# Reshaping a nanobody against the Cren protein of Ignisphaera aggregans

Target, Cren protein (possibly one domain of it): MGLKHKKYIYVARADGYYVKIRVLKSRTDEESRYMVIGPKVREPPLNAQVIREDQLPDKIKTELYTV

Starting nanobody, numbered sequentially along the chain: EVQLVESGGGLVQAGDSLRLSCTASGRTFSNYYSAWFRQAPGKEREFVSVISWSSGSTDYADSVRGRFSISADSAKNTVYLQMNSLKPEDTAVYYCAVLDRVRYGSMLTPDIYDHWGQGTQVTVSS

Every structure and every verdict on binding below is computed, and no laboratory measurement stands behind any of them.

## p.Tyr33His

The first parent is the starting nanobody, and the edit replaces Tyr33 in CDR1 with histidine. Computed binding goes down. In the parent, Tyr33 hydrogen-bonds to the target's Glu43 and lies against Glu43 and Leu46. His33 keeps the hydrogen bond but loses the packing, even though the binder's Arg103 gains a bond to the backbone of Leu46. The smaller, more polar ring probably covers the greasy Leu46 less well. The parent stays.

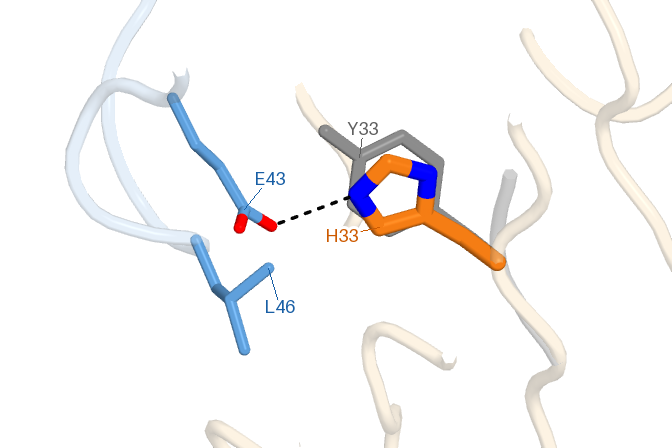
Close-up of p.Tyr33His, with the old side chain in gray, the new one in orange and target residues Glu43 and Leu46 in blue. Dashes in these pictures mark polar contacts in a single prediction; a bond that most other predictions lack is treated as absent in the text.

## p.Ser52Phe

Here Ser52, in CDR2, becomes phenylalanine. The edit is strongly disfavored by the calculation. Ser52 hydrogen-bonds to the target's Glu43 in the parent, whereas the model finds no reliable placement for the edited binder, so its contacts cannot be read. A likely reason is that phenylalanine is bulky and cannot hydrogen-bond through its side chain to the charged Glu43. The parent is unchanged.

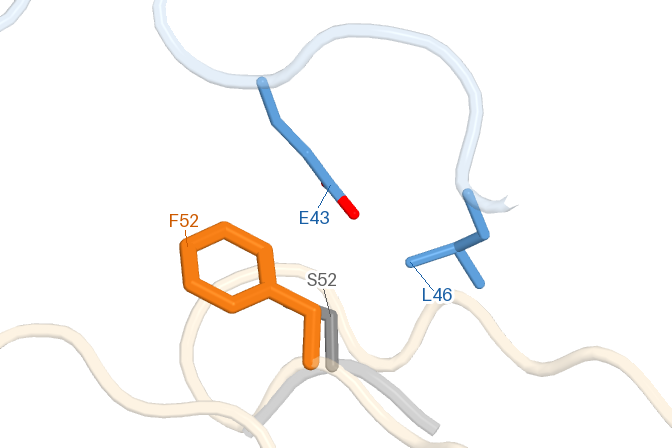
Close-up of p.Ser52Phe beside target residues Glu43 and Leu46.

## p.Ser52His

The same CDR2 serine is now exchanged for histidine. The predicted effect is negative, though milder than with phenylalanine. His52 rests against the target's Glu43 without the hydrogen bond that Ser52 makes. Around it, the binder's Arg103 gains a salt bridge to Glu43 and a bond to the backbone of Leu46, but leaves Pro44, and Ser55 drops its own bond to Glu43. The larger ring may disturb a spot that suits a small side chain. The parent stays.

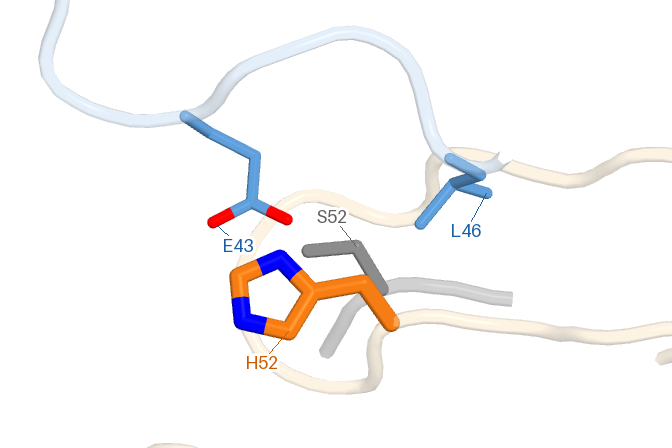
Close-up of p.Ser52His beside target residues Glu43 and Leu46.

## p.Tyr33His + p.Val102Ile

This design joins the CDR1 histidine to a second edit, valine to isoleucine at position 102 in CDR3. The pair is predicted to impair binding. His33 again bonds to the target's Glu43 but gives up the packing on Glu43 and Leu46. Residue 102 only grazes the target's Tyr18 before and after. Since p.Tyr33His alone also lowers computed binding, it may account for the loss, while the share of p.Val102Ile stays unresolved. Neither edit is kept.

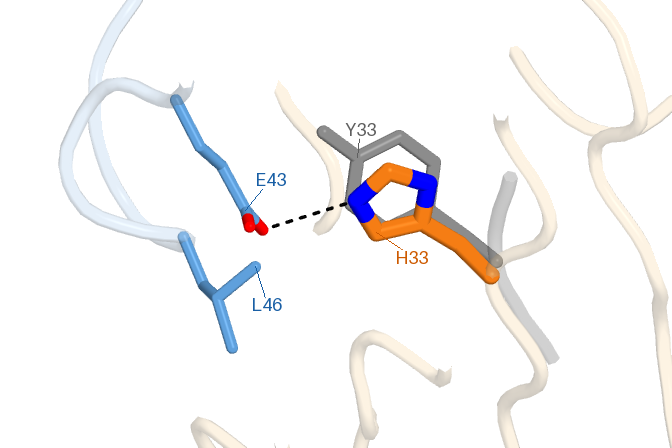
Close-up of p.Tyr33His, from the design that also carries p.Val102Ile, beside target residues Glu43 and Leu46.

## p.Ser57Lys

Ser57, in CDR2, gives way to lysine. Computed binding hardly moves, and the parent is retained. Both side chains touch the target's Leu46. Lysine's long carbon chain can plausibly maintain that contact while its charged end remains in water.

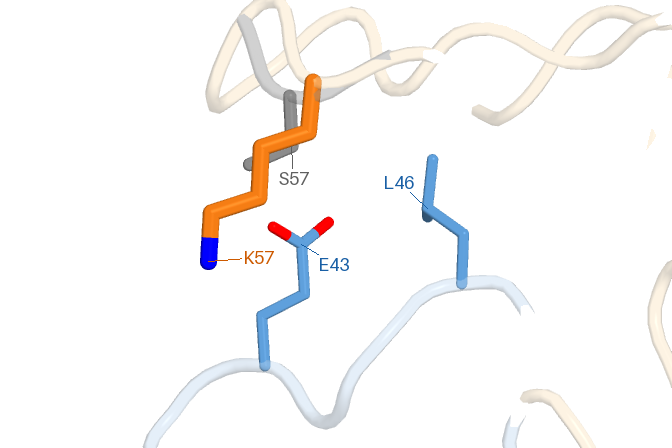
Close-up of p.Ser57Lys beside target residues Glu43 and Leu46.

## p.Val50Phe + p.Asp59Ser

Two CDR2 positions change together: Val50 to phenylalanine and Asp59 to serine. The calculation predicts a large loss. In the parent both residues lie against the target's Leu46; the edited pair has no dependable modelled pose. Phenylalanine may be too big for the space valine fills, but the two edits are not separated, so neither can be blamed. The parent remains.

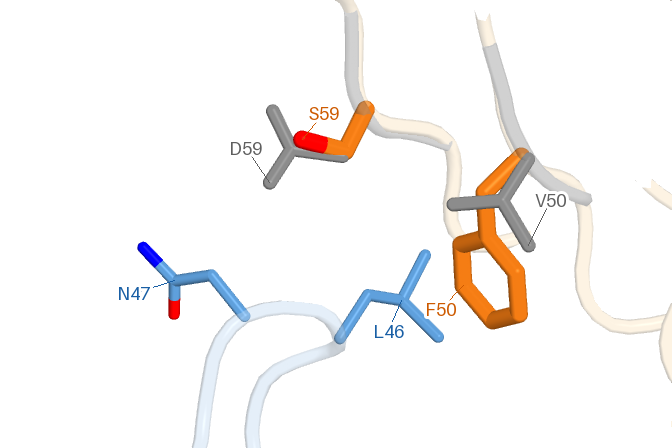
Close-up of p.Val50Phe and p.Asp59Ser, laid onto the parent's pose, beside target residues Leu46 and Asn47.

## p.Val102Ser + p.Gly105Thr

Both edits fall in CDR3, with Val102 becoming serine and Gly105 becoming threonine. Computed binding drops sharply. The parent's Val102 only brushes the target's Tyr18, but Gly105 pairs backbone to backbone with the target's Val50. No trustworthy pose shows what becomes of that pairing. A side chain added at 105 may crowd it, though the serine could contribute too. Neither edit is carried forward.

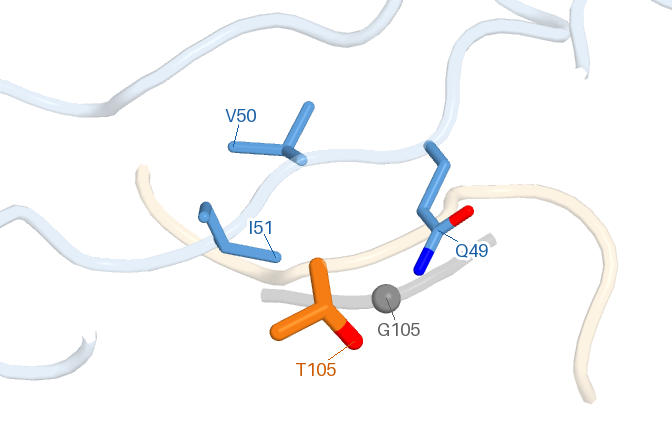
Close-up of p.Gly105Thr beside target residues Gln49, Val50 and Ile51.

## p.Ser57Phe + p.Asp59Ile

In CDR2, Ser57 is replaced by phenylalanine and Asp59 by isoleucine. The pair is heavily disfavored by the calculation. Both original residues touch the target's Leu46, and the model no longer places the edited binder with any certainty. More greasy surface might have been expected to suit a leucine, so the contacts do not explain the result, and the edits cannot be told apart. The parent stays.

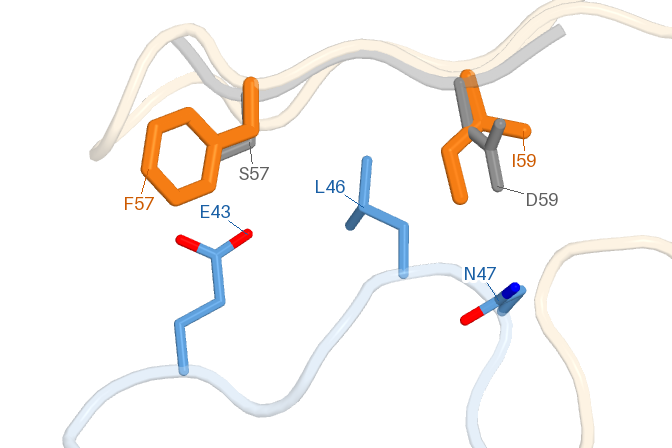
Close-up of p.Ser57Phe and p.Asp59Ile beside target residues Glu43, Leu46 and Asn47.

## p.Ser54Leu + p.Gly105Leu

One leucine enters CDR2 in place of Ser54, and another enters CDR3 in place of Gly105. A large predicted loss follows. Ser54 has only a slight contact with the target's Glu43 in the parent, while Gly105 holds the backbone pairing with Val50. The edited complex has no reliable pose. Bulk at 105 is a plausible cause, but the design does not isolate it. The parent is kept.

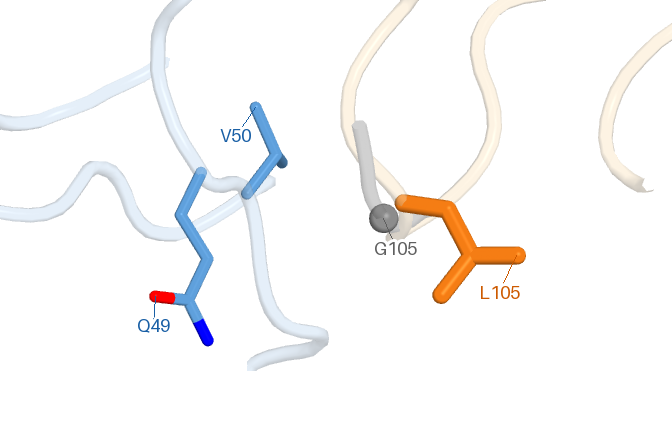
Close-up of p.Gly105Leu beside target residues Gln49 and Val50.

## p.Ser55Thr + p.Gly105Glu

Ser55 in CDR2 becomes threonine and Gly105 in CDR3 becomes glutamate. The predicted effect is strongly negative. Ser55 hydrogen-bonds to the target's Glu43 in the parent, and Gly105 pairs with the backbone of Val50; neither contact can be traced in the edited binder, whose placement is uncertain. Glutamate brings both size and charge next to a greasy valine, a probable handicap, yet the threonine is not cleared. The parent stays.

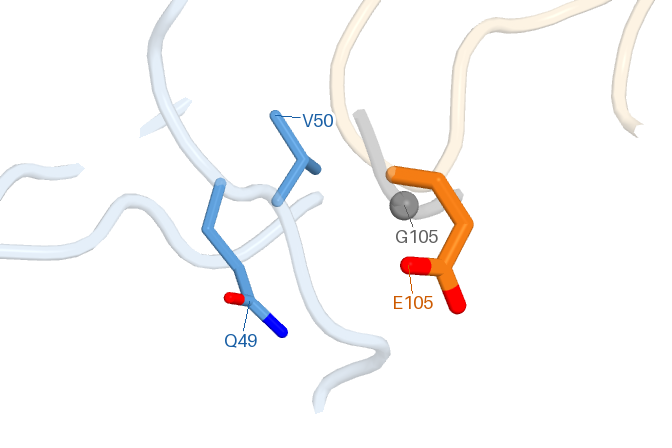
Close-up of p.Gly105Glu beside target residues Gln49 and Val50.

## p.Arg103Lys + p.Ser106Thr

Two CDR3 residues change, Arg103 to lysine and Ser106 to threonine. Computed binding goes up, and this design becomes the parent. Arg103 had bonded to the backbone of the target's Pro44, Pro45 and Ala48; Lys103 makes only light contacts near Val50. Thr106 touches the target lightly, as Ser106 did. Elsewhere, the binder's Ser54 gains a hydrogen bond to Glu43, and Val102 gains a backbone bond to Tyr18 and packs against it. These gains may outweigh what arginine gave up, but the credit cannot be divided between the edits.

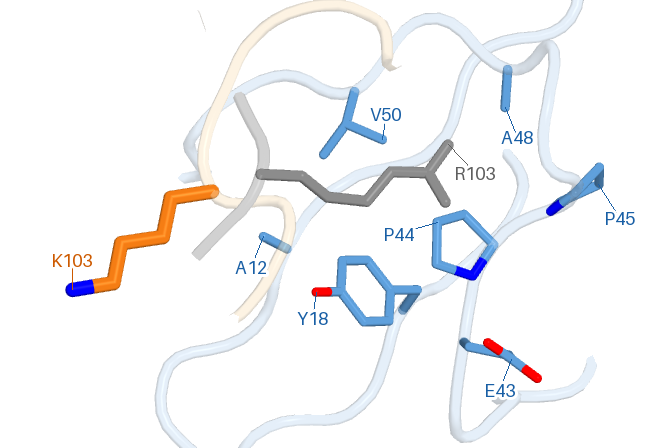
Close-up of p.Arg103Lys beside target residues including Tyr18, Glu43, Pro44, Ala48 and Val50.

## p.Gly105Ala

With Lys103 and Thr106 now in the parent, Gly105 in CDR3 is changed to alanine, alone. The edit is predicted to impair binding severely. The parent's Gly105 pairs with the backbone of the target's Val50, and no firm pose survives the change. Alanine adds just one methyl group, so in this background the position appears to have very little room. The parent keeps its glycine.

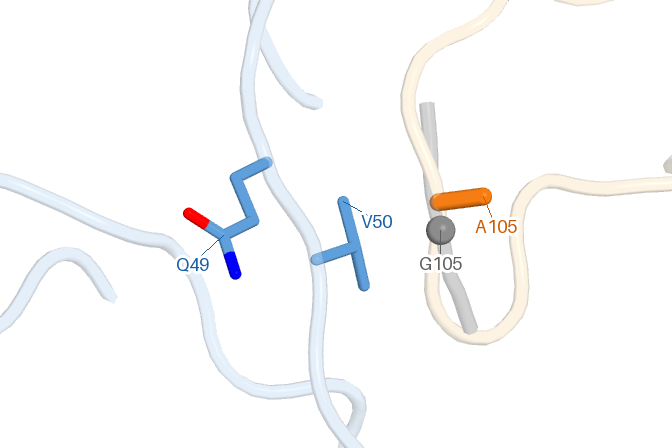
Close-up of p.Gly105Ala beside target residues Gln49 and Val50.

## p.Tyr33Glu + p.Leu108Lys

Tyr33 in CDR1 becomes glutamate, and Leu108 in CDR3 becomes lysine. Computed binding falls steeply. Tyr33 works against the target's Glu43 and Leu46, and Leu108 against Asn47; the edited binder has no dependable pose. Glutamate would set a negative charge near the negative Glu43, a likely source of repulsion, though the lysine may share the blame. Neither edit is kept.

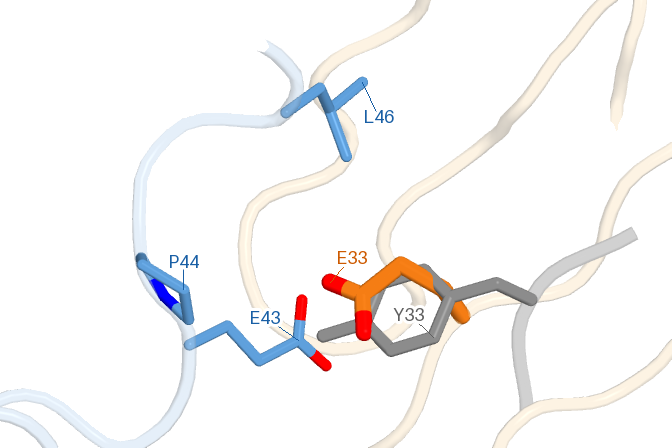
Close-up of p.Tyr33Glu beside target residues Glu43, Pro44 and Leu46.

## p.Ser52Asn

Ser52, in CDR2, is swapped for asparagine. A large predicted loss results, and the model cannot settle the complex. Asparagine is polar and could in principle replace serine's hydrogen bond to the target's Glu43, so polarity alone does not seem to be enough. Asparagine, like phenylalanine and histidine, is larger than serine, which suggests that size matters here. The parent stays.

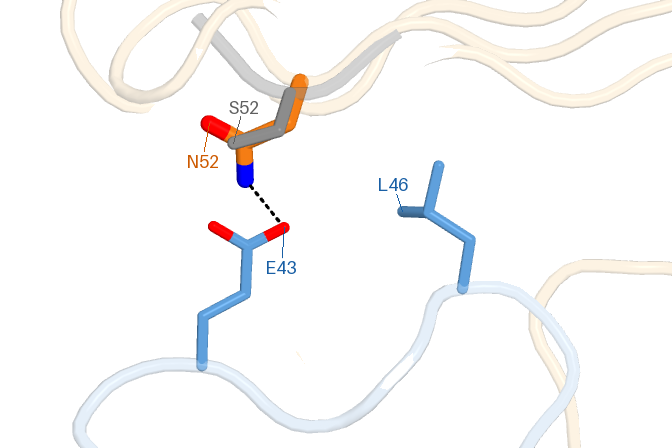
Close-up of p.Ser52Asn beside target residues Glu43 and Leu46.

## p.Arg101Val + p.Leu108Asn

In CDR3, Arg101 becomes valine and Leu108 becomes asparagine. The calculation sees almost no difference, so the parent is retained. Arg101 had bonded to the backbone of the target's Arg13, while Val101 only skims Tyr18. Leu108 had touched Asn47, and Asn108 has no steady partner. The binder's Thr106 now packs against Gln49, which may offset part of what is lost.

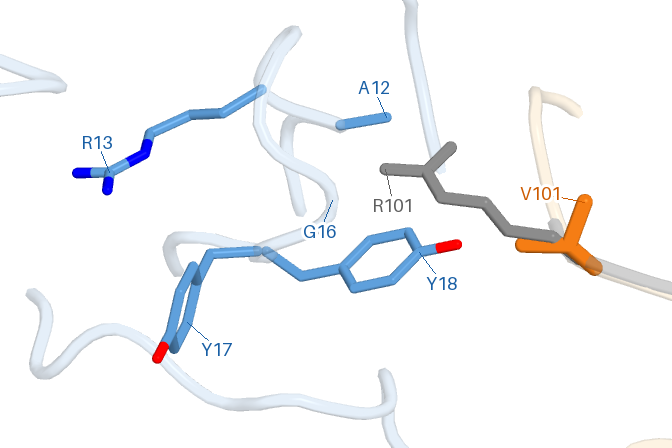
Close-up of p.Arg101Val beside target residues Ala12, Arg13, Gly16, Tyr17 and Tyr18.

## p.Tyr104Arg

Tyr104, in CDR3, is replaced by arginine. The edit is favored by the calculation and joins the parent. Both side chains lie against the target's Arg52, where two positive charges would not be expected to help each other. The one recorded gain is at the binder's Thr106, which now hydrogen-bonds to the backbone of Ala48. That may contribute, but the contacts do not fully explain the improvement.

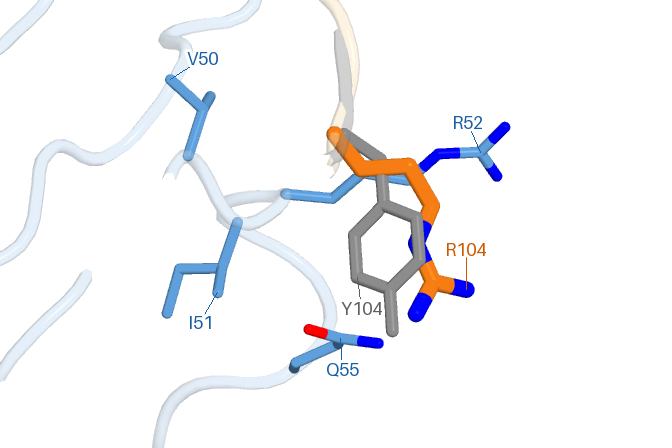
Close-up of p.Tyr104Arg beside target residues Val50, Ile51, Arg52 and Gln55.

## p.Val50Leu + p.Gly105Trp

Val50 in CDR2 becomes leucine while Gly105 in CDR3 becomes tryptophan. Computed binding collapses. The parent's Val50 sits against the target's Leu46, and its Gly105 pairs with the backbone of the target's own Val50. The model gives no trustworthy position for the edited binder. Tryptophan's bulk is a reasonable suspect, but the leucine is untested by itself. The parent stays.

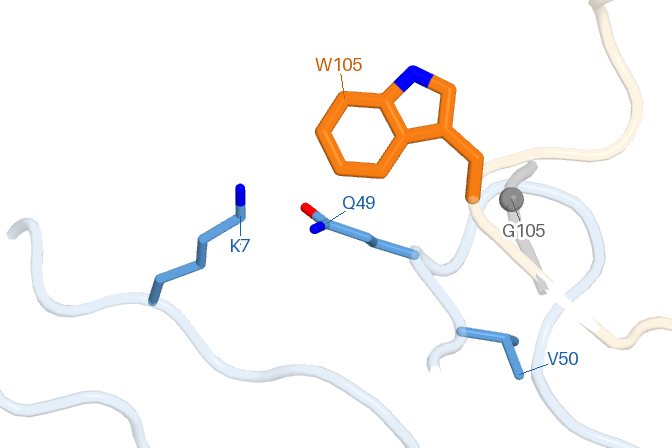
Close-up of p.Gly105Trp beside target residues Lys7, Gln49 and Val50.

## p.Val102Ile + p.Gly105Ala

Two CDR3 edits seen earlier in other designs now come together: Val102 to isoleucine and Gly105 to alanine. The pair is predicted to improve binding, and both edits are carried forward. Ile102 keeps the backbone bond to the target's Tyr18 and the packing on Tyr18, Pro44 and Val50. Ala105 preserves the backbone pairing with Val50. The binder's Arg101 adds contact with Gly16 and Thr106 with Gln49, while Thr106's bond to Ala48 and Leu108's contact with Asn47 disappear. Isoleucine's extra greasy surface may help, but alanine at 105 did badly alone in a parent that still had Tyr104, so its acceptance here may depend on its neighbors.

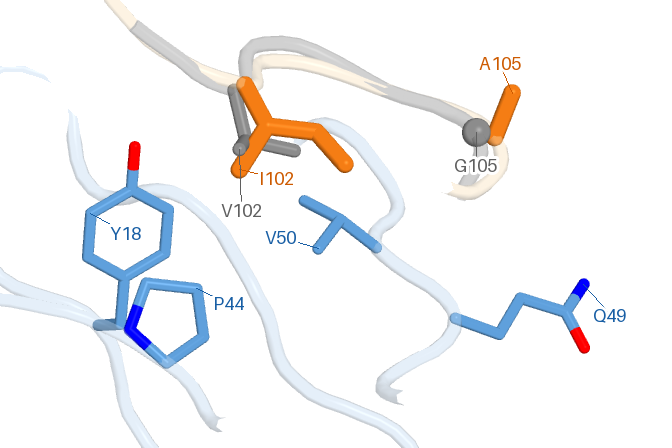
Close-up of p.Val102Ile and p.Gly105Ala beside target residues Tyr18, Pro44, Gln49 and Val50.

## The best design

This last parent is the overall best, with computed binding far above that of the starting nanobody. It carries p.Val102Ile + p.Arg103Lys + p.Tyr104Arg + p.Gly105Ala + p.Ser106Thr, all in CDR3.

Best design: EVQLVESGGGLVQAGDSLRLSCTASGRTFSNYYSAWFRQAPGKEREFVSVISWSSGSTDYADSVRGRFSISADSAKNTVYLQMNSLKPEDTAVYYCAVLDRIKRATMLTPDIYDHWGQGTQVTVSS

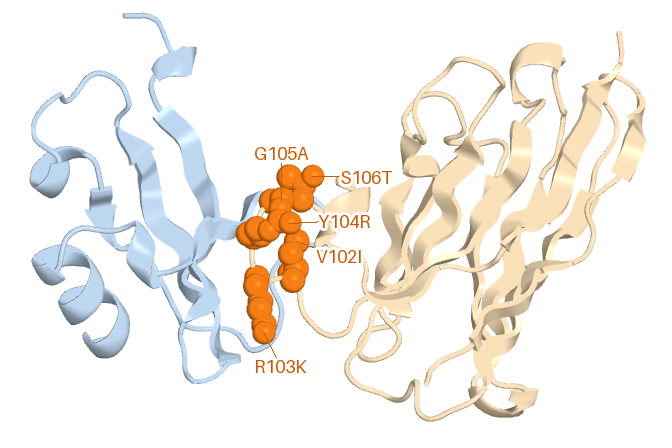
The whole complex, with the target in pale blue, the binder in pale orange and the side chains that differ from the start as orange spheres.

## What this target wants from a binder

The predictions favor a binder that grips two regions of the target: the loop around Glu43 and Leu46, and the strand residues near Tyr18 and Val50.

For the loop, they favor small hydroxyl side chains facing Glu43. Ser52, Ser54 and Ser55 all hydrogen-bond to it in the best design, and each replacement tried at 52 lowers computed binding. Tyr33 is best left as an aromatic that covers Leu46; histidine covers it less, and glutamate, tested only in a pair, fares badly. Val50, Ser57 and Asp59 also touch Leu46. Position 57 tolerates lysine, but the paired changes at 50 and 59 all fail in the calculation, without showing which edit is at fault.

For the strands, position 102 suits a greasy, branched side chain against Tyr18, Pro44 and Val50, though isoleucine's benefit was never isolated. Position 105 needs to be very small so that its backbone can pair with Val50. Glycine is the safer choice, alanine is accepted only in the last combination, and every design with a larger residue there does poorly. Arginine at 104 is favored for reasons the contacts leave open, and the benefit of Lys103 with Thr106 belongs to the pair.

What the predictions advise against is bulk at 52 or 105, and negative charge facing Glu43.